A helical threonine, approached by both chains of the starting antibody, lay at the heart of the site on the target, a K Homology domain-containing protein from Emiliania huxleyi. All structures and binding effects described here were inferred by computation, not observed.

Target sequence: PRVLKLLFPHNSCGVVMGRGGEFIRQLITATGASVRISQPSEMIVATQERVVTISGNVAAVDAAQDAIFQRM

Starting antibody Fv: VH: QVQLVQSGAEMKKPGSSVKVSCKASGGTYRNYRTDWVRQAPGQGLEWMGGINPNYDLIKYAEKFQGRLTITADRATNTAYMELSSLRFEDTAIYYCARLDFSLRTPRFDFYWGQGTLVTVSS VL: DIVMTQSPLSLPVTPGEPASISCRSNQSLDEYNDGIILNWYLQRPGQSPQVLIYFISRRAPGVPDRFSGSGSGTDFTLKISRVEAEDVGVYYCMQEDTMIATFGPGTKVDIK

Co-folded model of the target and the binder:
């Protein structure tokens, strides 16, 4: 098992979610990874960043990370 | 547009193995996932496992772990399942289901094969 | 293990009537980041299954808008606003978590 934590600016998290959560569900379906974004209430106030946590086996985590960066 | 064609029906004896193929023709998507689902006579659908060959991701239902192997050949656009140590209760129609997707846009295309009857009898 | 149940298991209908099928999981599916994956499939007599609804409420390409899906947590619903004769068959829900999927037992919809 692997866990990857990424810091994203709060106002960029919509890209990872997609409209109505479509991209994050697509990402989970396509890669088999667990993907979670911290709630706005859990934002790192000092930097205005939220945590995107990707977990699963190495291949699943790598695939999810690649897909997120390709979307950016 | 994409058509999934599965290999033909099989008659097998208990203790043997069966390999079912699922060939996709048409379509241009390079990122896809194939799942195997079976249906025993008069019963519901049962998920067996799946593969995303683009990321070498393979998952199996726990009850099939150890005797189910799923593979894919990207050159021929064909997925395979092989079930070993066959029992009478493995008699079922075996379906492949394919999901073609783009991770850049919210597009999903869904396809199912015609099914392959595997009969296990002595 | 996730166990999916459906209610009813058999649903006789008259064309033109609405229909509603429930699907329930024994464990709360993860809703935190809209990551719940719950799909609906129809298997018409003698045919392979086909997807109707994915991601709880999204209609697959070509699926008529009389089909709608909703739900959260452990409870999900497929609705058909006006049943047509071609809608007979067995309806299955399916949940998925990290590429591991579980089907419900199916609901057989028949013309009475």
């Amino acid at each position: 098992p692997r866990v990857l934590k990424l810091l994203f600016p709060h106002n960029s998290c919509g890209v990872v979610m997609g409209r109505g959560g479509e991209f994050i569900r697509q990402l989970i379906t396509a890669t088999g990874a667990s993907v979670r974004i911290s709630q706005p209430s859990e934002m790192i106030v000092a930097t205005q960043e939220r945590v995107v946590t990707i977990s699963g086996n190495v291949a699943a985590v790598d695939a999810a990370q690649d897909a997120i960066f390709q979307r950016m | 547009q994409v058509q999934l064609v599965q290999s033909g029906a099989e008659m097998k004896k208990p203790g043997s193995s069966v390999k079912v193929s699922c060939k996709a023709s048409g379509g241009t998507y390079r990122n896809y996932r194939t799942d195997w689902v079976r249906q025993a006579p008069g019963q519901g659908l049962e998920w067996m496992g799946g593969i995303n060959p683009n990321y070498d991701l393979i998952k199996y239902a726990e009850k099939f772990q150890g005797r189910l192997t799923i593979t894919a050949d990207r050159a021929t656009n064909t997925a395979y399942m092989e079930l070993s140590s066959l029992r009478f209760e493995d008699t079922a129609i075996y379906y492949c289901a394919r999901l073609d997707f783009s991770l850049r846009t919210p597009r999903f295309d869904f396809y199912w094969g015609q099914g392959t009857l595997v009969t296990v009898s002595s | 293990d996730i166990v999916m149940t459906q209610s009813p298991l058999s649903l006789p209908v008259t064309p033109g009537e609405p229909a509603s099928i429930s699907c329930r999981s024994n464990q709360s599916l993860d809703e935190y980041n809209d990551g719940i994956i719950l799909n609906w499939y129809l298997q018409r007599p003698g045919q392979s299954p086909q997807v109707l609804i994915y991601f709880i409420s999204r209609r697959a390409p070509g699926v008529p808008d009389r089909f709608s899906g909703s739900g959260s947590g452990t409870d999900f619903t497929l609705k058909i606003s006006r049943v047509e004769a071609e809608d007979v068959g067995v309806y299955y829900c399916m949940q998925e978590d990290t590429m591991i999927a579980t089907f419900g037992p199916g609901t057989k919809v028949d013309i009475k």

Numbering runs sequentially along each chain. The prefixes H: and L: mark the binder's heavy and light chains, and unprefixed residues, such as that threonine, T29, belong to the target. Each design was made from the incumbent, the best design up to that point, and compared with it.

The first design combined Y to E at position H:55, Y to D at L:32 and G to N at L:35. Its interface was predicted to bind far worse. H:Y55 had rested against A63, L:Y32 had met Q39 through packing and a backbone hydrogen bond, and L:G35 had only grazed R25 and I28. The variant could not be placed reliably, so the responsible mutation was unclear.

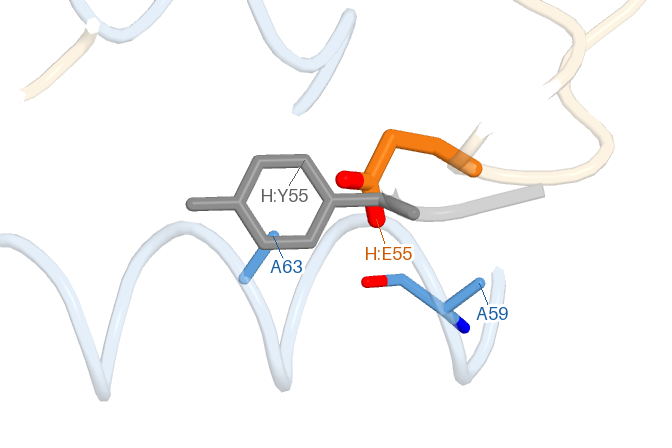
Y to E at H:55 near A59 and A63, with the old side chain gray, the new one orange and target residues blue. In every panel, a dashed line is a polar contact in that particular model; the text goes by what most predictions agree on, which may be fewer bonds.

For E to L at position L:96, the computed effect on binding was unfavorable. The CDR-L3 glutamate had made only marginal contact with T29, and the variant's pose was uncertain. Leucine may have removed a useful polar group, but the contacts did not explain the loss.

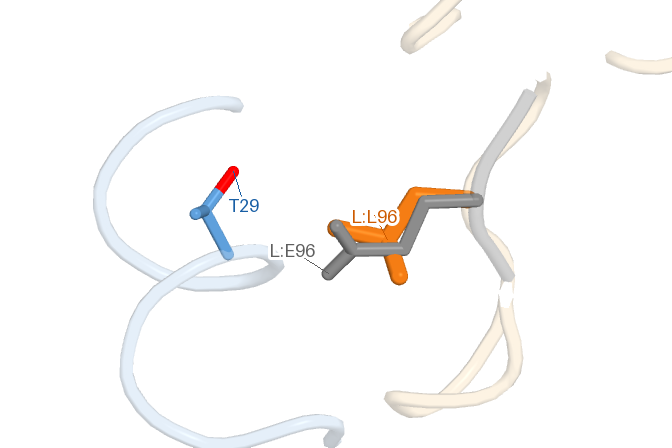
E to L at L:96, beside T29.

With F to Q at position L:55, the binder was predicted to hold the target far less strongly. This CDR-L2 phenylalanine had lain across R25, Q26 and T29, and no dependable pose emerged without it. A flexible amide probably could not replace a broad, flat ring against that helix face.

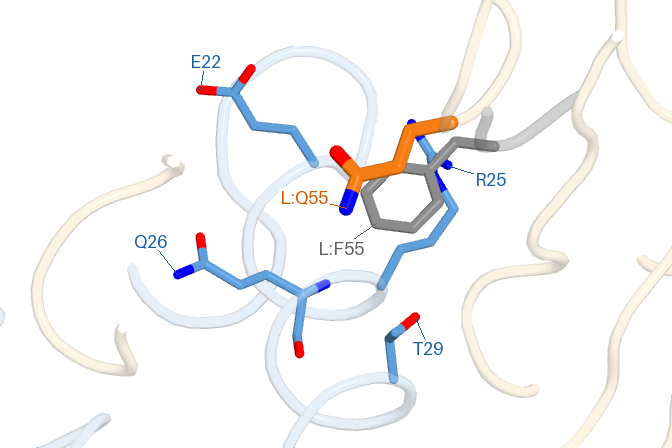
F to Q at L:55, with E22, R25, Q26 and T29.

The binder bearing R to I at position H:33, K to S at H:59 and S to Y at H:102 was modelled to engage far less tightly than the incumbent. H:R33 had hydrogen-bonded to the T29 backbone, H:S102 had made a backbone hydrogen bond with Q26, and H:K59 had no stable contact. Isoleucine's lack of a side-chain donor or tyrosine's bulk could have mattered, but the pose was too uncertain to tell.

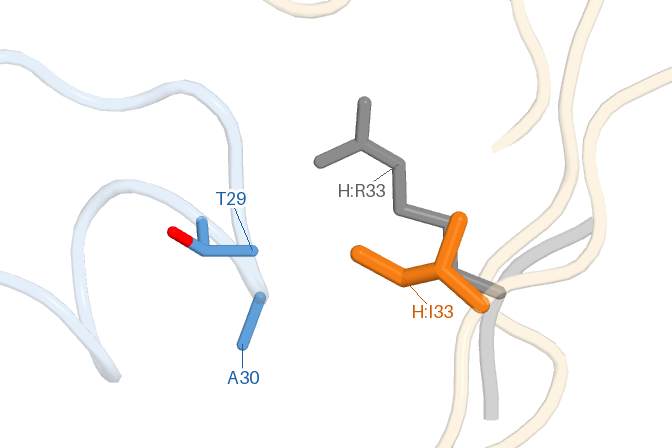
R to I at H:33, near T29 and A30.

For L to T at position H:57, the interface was predicted to bind better, and this design became the incumbent. The CDR-H2 leucine had simply packed against T31. Threonine hydrogen-bonded to the T31 backbone and to the target's N57, and neighboring H:D56 gained a backbone hydrogen bond with N57. A small hydroxyl side chain apparently suited the polar groups exposed where the helix ends.

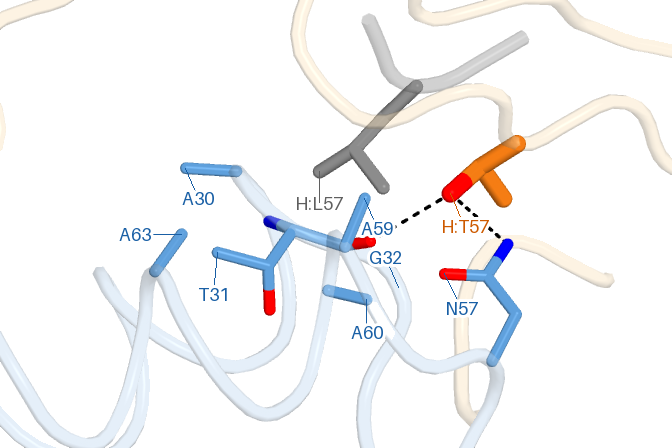
L to T at H:57, among A30, T31, G32, N57, A59, A60 and A63.

Together, R to F at position H:33, Y to R at L:32 and N to G at L:33 had a strongly unfavorable predicted effect. The H:R33 bond to T29 and the L:Y32 contacts with Q39 were both at stake, whereas L:N33 had only brushed R36, I37 and Q39. No trustworthy pose resulted. This second replacement of H:R33 also came with other mutations, leaving its role unproven.

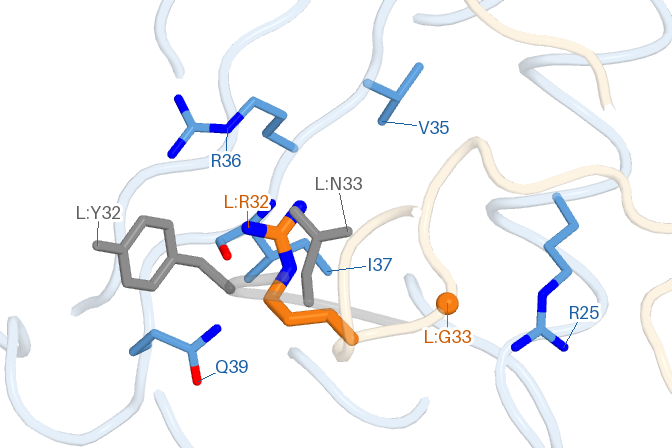
N to G at L:33 and Y to R at L:32, laid onto the earlier pose near R25, V35, R36, I37 and Q39.

Carrying F to E at position H:108, the binder was expected to bind less strongly. The CDR-H3 ring had covered Q26 and T29, whereas glutamate hardly reached Q26. H:R33 and L:E96 gained hydrogen bonds to T29, and L:Y32 lost its bond with Q39. The new polar contacts seemingly did not make up for the lost aromatic packing.

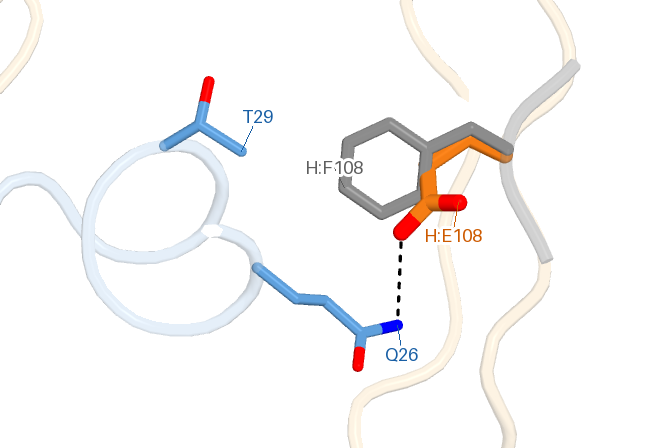
F to E at H:108, beside Q26 and T29.

The binder with T to S at position H:105, G to N at L:35 and R to K at L:58 was predicted to engage more tightly, and all three mutations were carried forward. H:S105 preserved the backbone hydrogen bond with Q26, while L:K58 kept the salt bridge to E22 and also packed against it. L:N35 packed on I28 and hydrogen-bonded to the V35 backbone, where glycine had offered almost nothing. An amide suits an exposed strand backbone, but its contribution was not isolated, and the same mutation had been part of the first design.

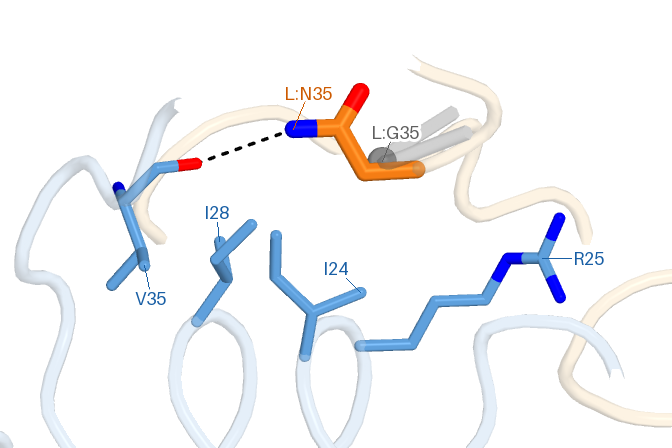
G to N at L:35, with I24, R25, I28 and V35.

For F to V at position H:101, the modelled interface bound better, making this the incumbent. Both side chains packed against A30. With valine, H:T57 gained packing on T31 and H:L103 on L27 and T31, although contacts of H:Y55 with A59, H:F108 with T29 and L:K58 with E22 loosened. The smaller residue may have let the heavy-chain loops settle closer to the helix.

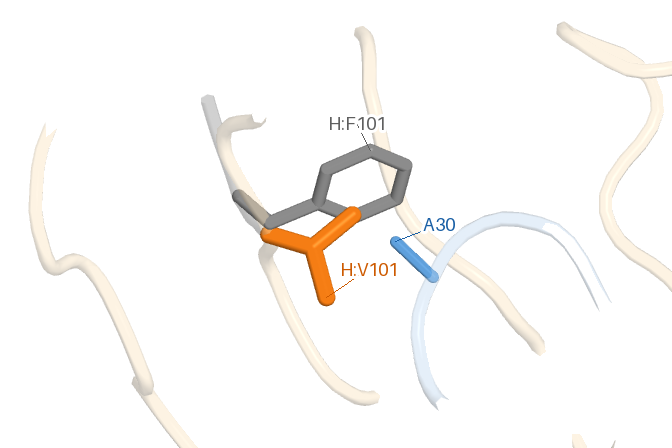
F to V at H:101, beside A30.

The computed effect of Y to Q at position L:32, I to Y at L:37 and M to S at L:99 was strongly unfavorable. L:Y37 retained isoleucine's packing on R25 and I28 and added hydrogen bonds to the R25 backbone and T29. L:S99 lost methionine's contact with G32, and L:32 remained peripheral. Despite some new heavy-chain contacts, H:R33 lost its bond to the T29 backbone and H:T57 its packing on T31 and bond to N57. Local gains may thus have come at the cost of the other chain's fit.

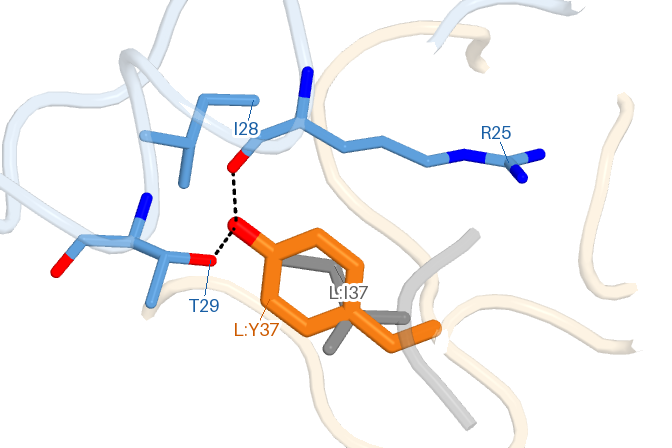
I to Y at L:37, with R25, I28 and T29.

With P to L at position H:106, the binder was predicted to bind far less strongly. Proline had only skimmed E22 and Q26, while leucine packed against F23 and Q26, and H:F108 and L:K58 regained packing. However, the bonds from H:S102 to Q26 and H:T57 to N57 disappeared, as did H:L103 packing on T31. Proline probably mattered by holding CDR-H3 in shape.

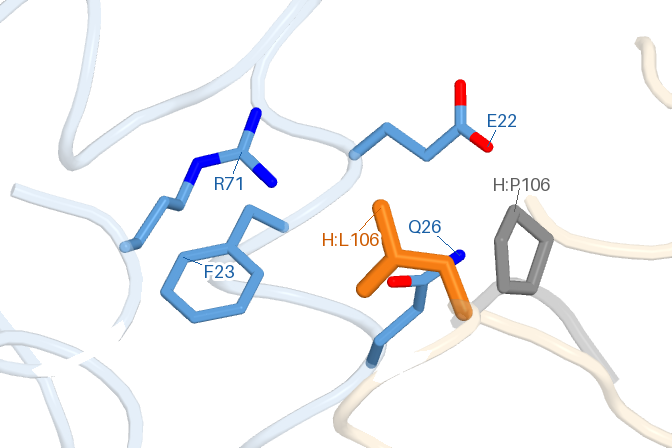
P to L at H:106, among E22, F23, Q26 and R71.

The binder bearing E to D at position L:96 was computed to engage less tightly than the incumbent. The shorter acid lost the faint contact with T29, and H:T57 no longer packed on T31. Since leucine had also fared worse, both glutamate's reach and its polarity may have mattered, though the contacts offered little explanation.

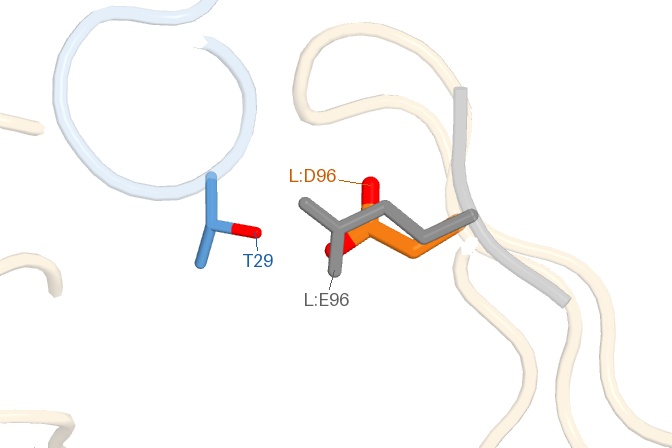
E to D at L:96, near T29.

For Y to D at position L:32 alone, predicted binding was about the same, and the incumbent stayed. Tyrosine by now only grazed I37 and Q39, and aspartate only grazed Q39. L:N33 lost a hydrogen bond to the I37 backbone at no evident cost. This edge of the site appeared tolerant, at least in this background.

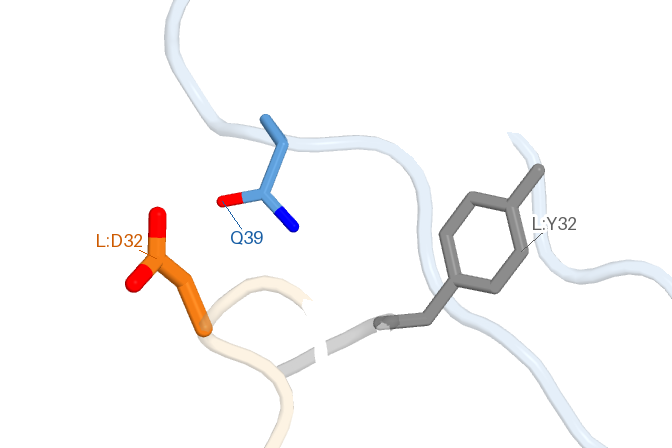
Y to D at L:32 near Q39, with the old binder laid onto the new pose.

The combination of K to Y at position H:59, V to E at H:101 and T to Q at L:98 had a strongly unfavorable modelled effect. In the incumbent, H:K59 hydrogen-bonded to the G32 backbone, H:V101 packed on A30 and L:T98 packed on S34. The variant had no credible pose. Burying a charge against A30 was one plausible cause, but the mutations were not separated.

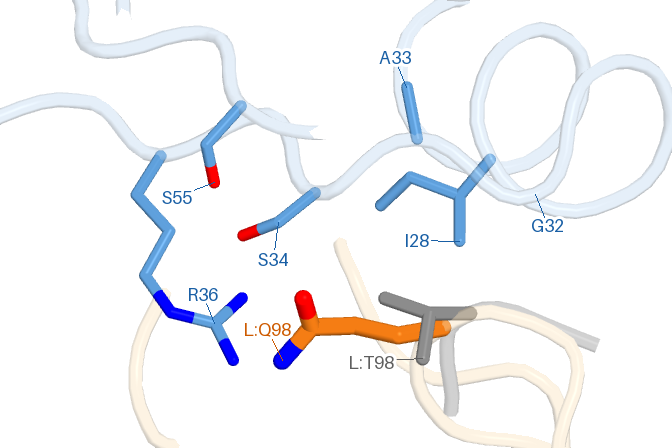
T to Q at L:98, laid onto the earlier pose near I28, G32, A33, S34, R36 and S55.

Bearing Y to N at position H:55, S to M at H:105 and F to V at H:108, the binder was predicted to bind far less strongly. H:N55 kept the backbone bond with N57, bonded to the T31 backbone and packed on A59 and A60, but lost tyrosine's packing on A30, T31 and A63. H:M105 made a backbone bond with Q26, which serine by then only brushed, while H:V108 largely lost the ring's contact with Q26. H:R33 also lost its T29 bond, and H:T57 and H:L103 their packing on T31. Removing both aromatic rings plausibly weakened the fit, though neither loss was isolated here.

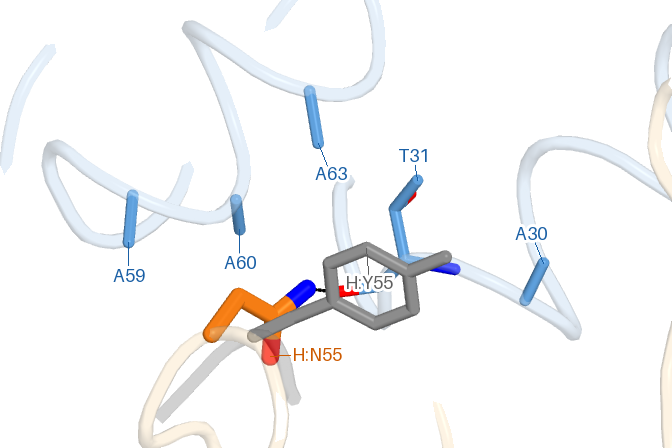
Y to N at H:55, among A30, T31, A59, A60 and A63.

The best design overall carried L to T at H:57, F to V at H:101, T to S at H:105, G to N at L:35 and R to K at L:58. It was predicted to bind far better than the start, with a confidently modelled interface.

Final sequence: VH: QVQLVQSGAEMKKPGSSVKVSCKASGGTYRNYRTDWVRQAPGQGLEWMGGINPNYDTIKYAEKFQGRLTITADRATNTAYMELSSLRFEDTAIYYCARLDVSLRSPRFDFYWGQGTLVTVSS VL: DIVMTQSPLSLPVTPGEPASISCRSNQSLDEYNDNIILNWYLQRPGQSPQVLIYFISKRAPGVPDRFSGSGSGTDFTLKISRVEAEDVGVYYCMQEDTMIATFGPGTKVDIK

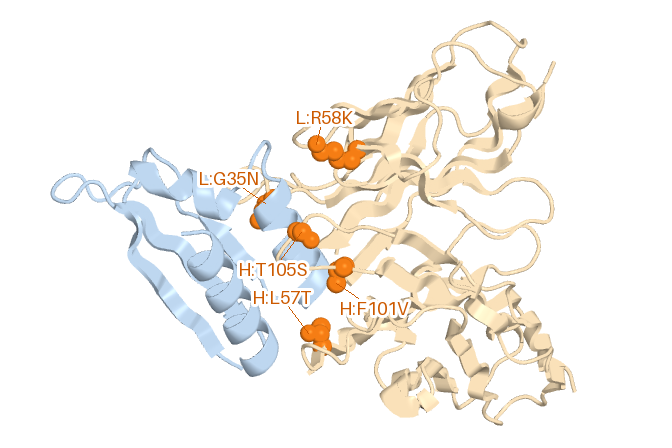
The whole final complex, with the target pale blue, the binder pale orange and side chains differing from the start as orange spheres.

Overall, the predictions favored aromatic rings at L:55 and H:108 against the helix face around Q26 and T29, a small hydrophobic residue at H:101 against A30, and a small hydrogen-bonding residue at H:57 beside T31 and N57. They also favored keeping H:P106 and L:E96, despite their sparse contacts. Less directly, they supported H:R33 at the T29 backbone, H:Y55 and H:L103 on the nonpolar patch around A63, L:N35 beside I28 and a positive charge at L:58 opposite E22. They disfavored polar replacements for the rings at L:55 and H:108, and new local contacts that came with a loss of the heavy chain's hold on T29, T31 and N57.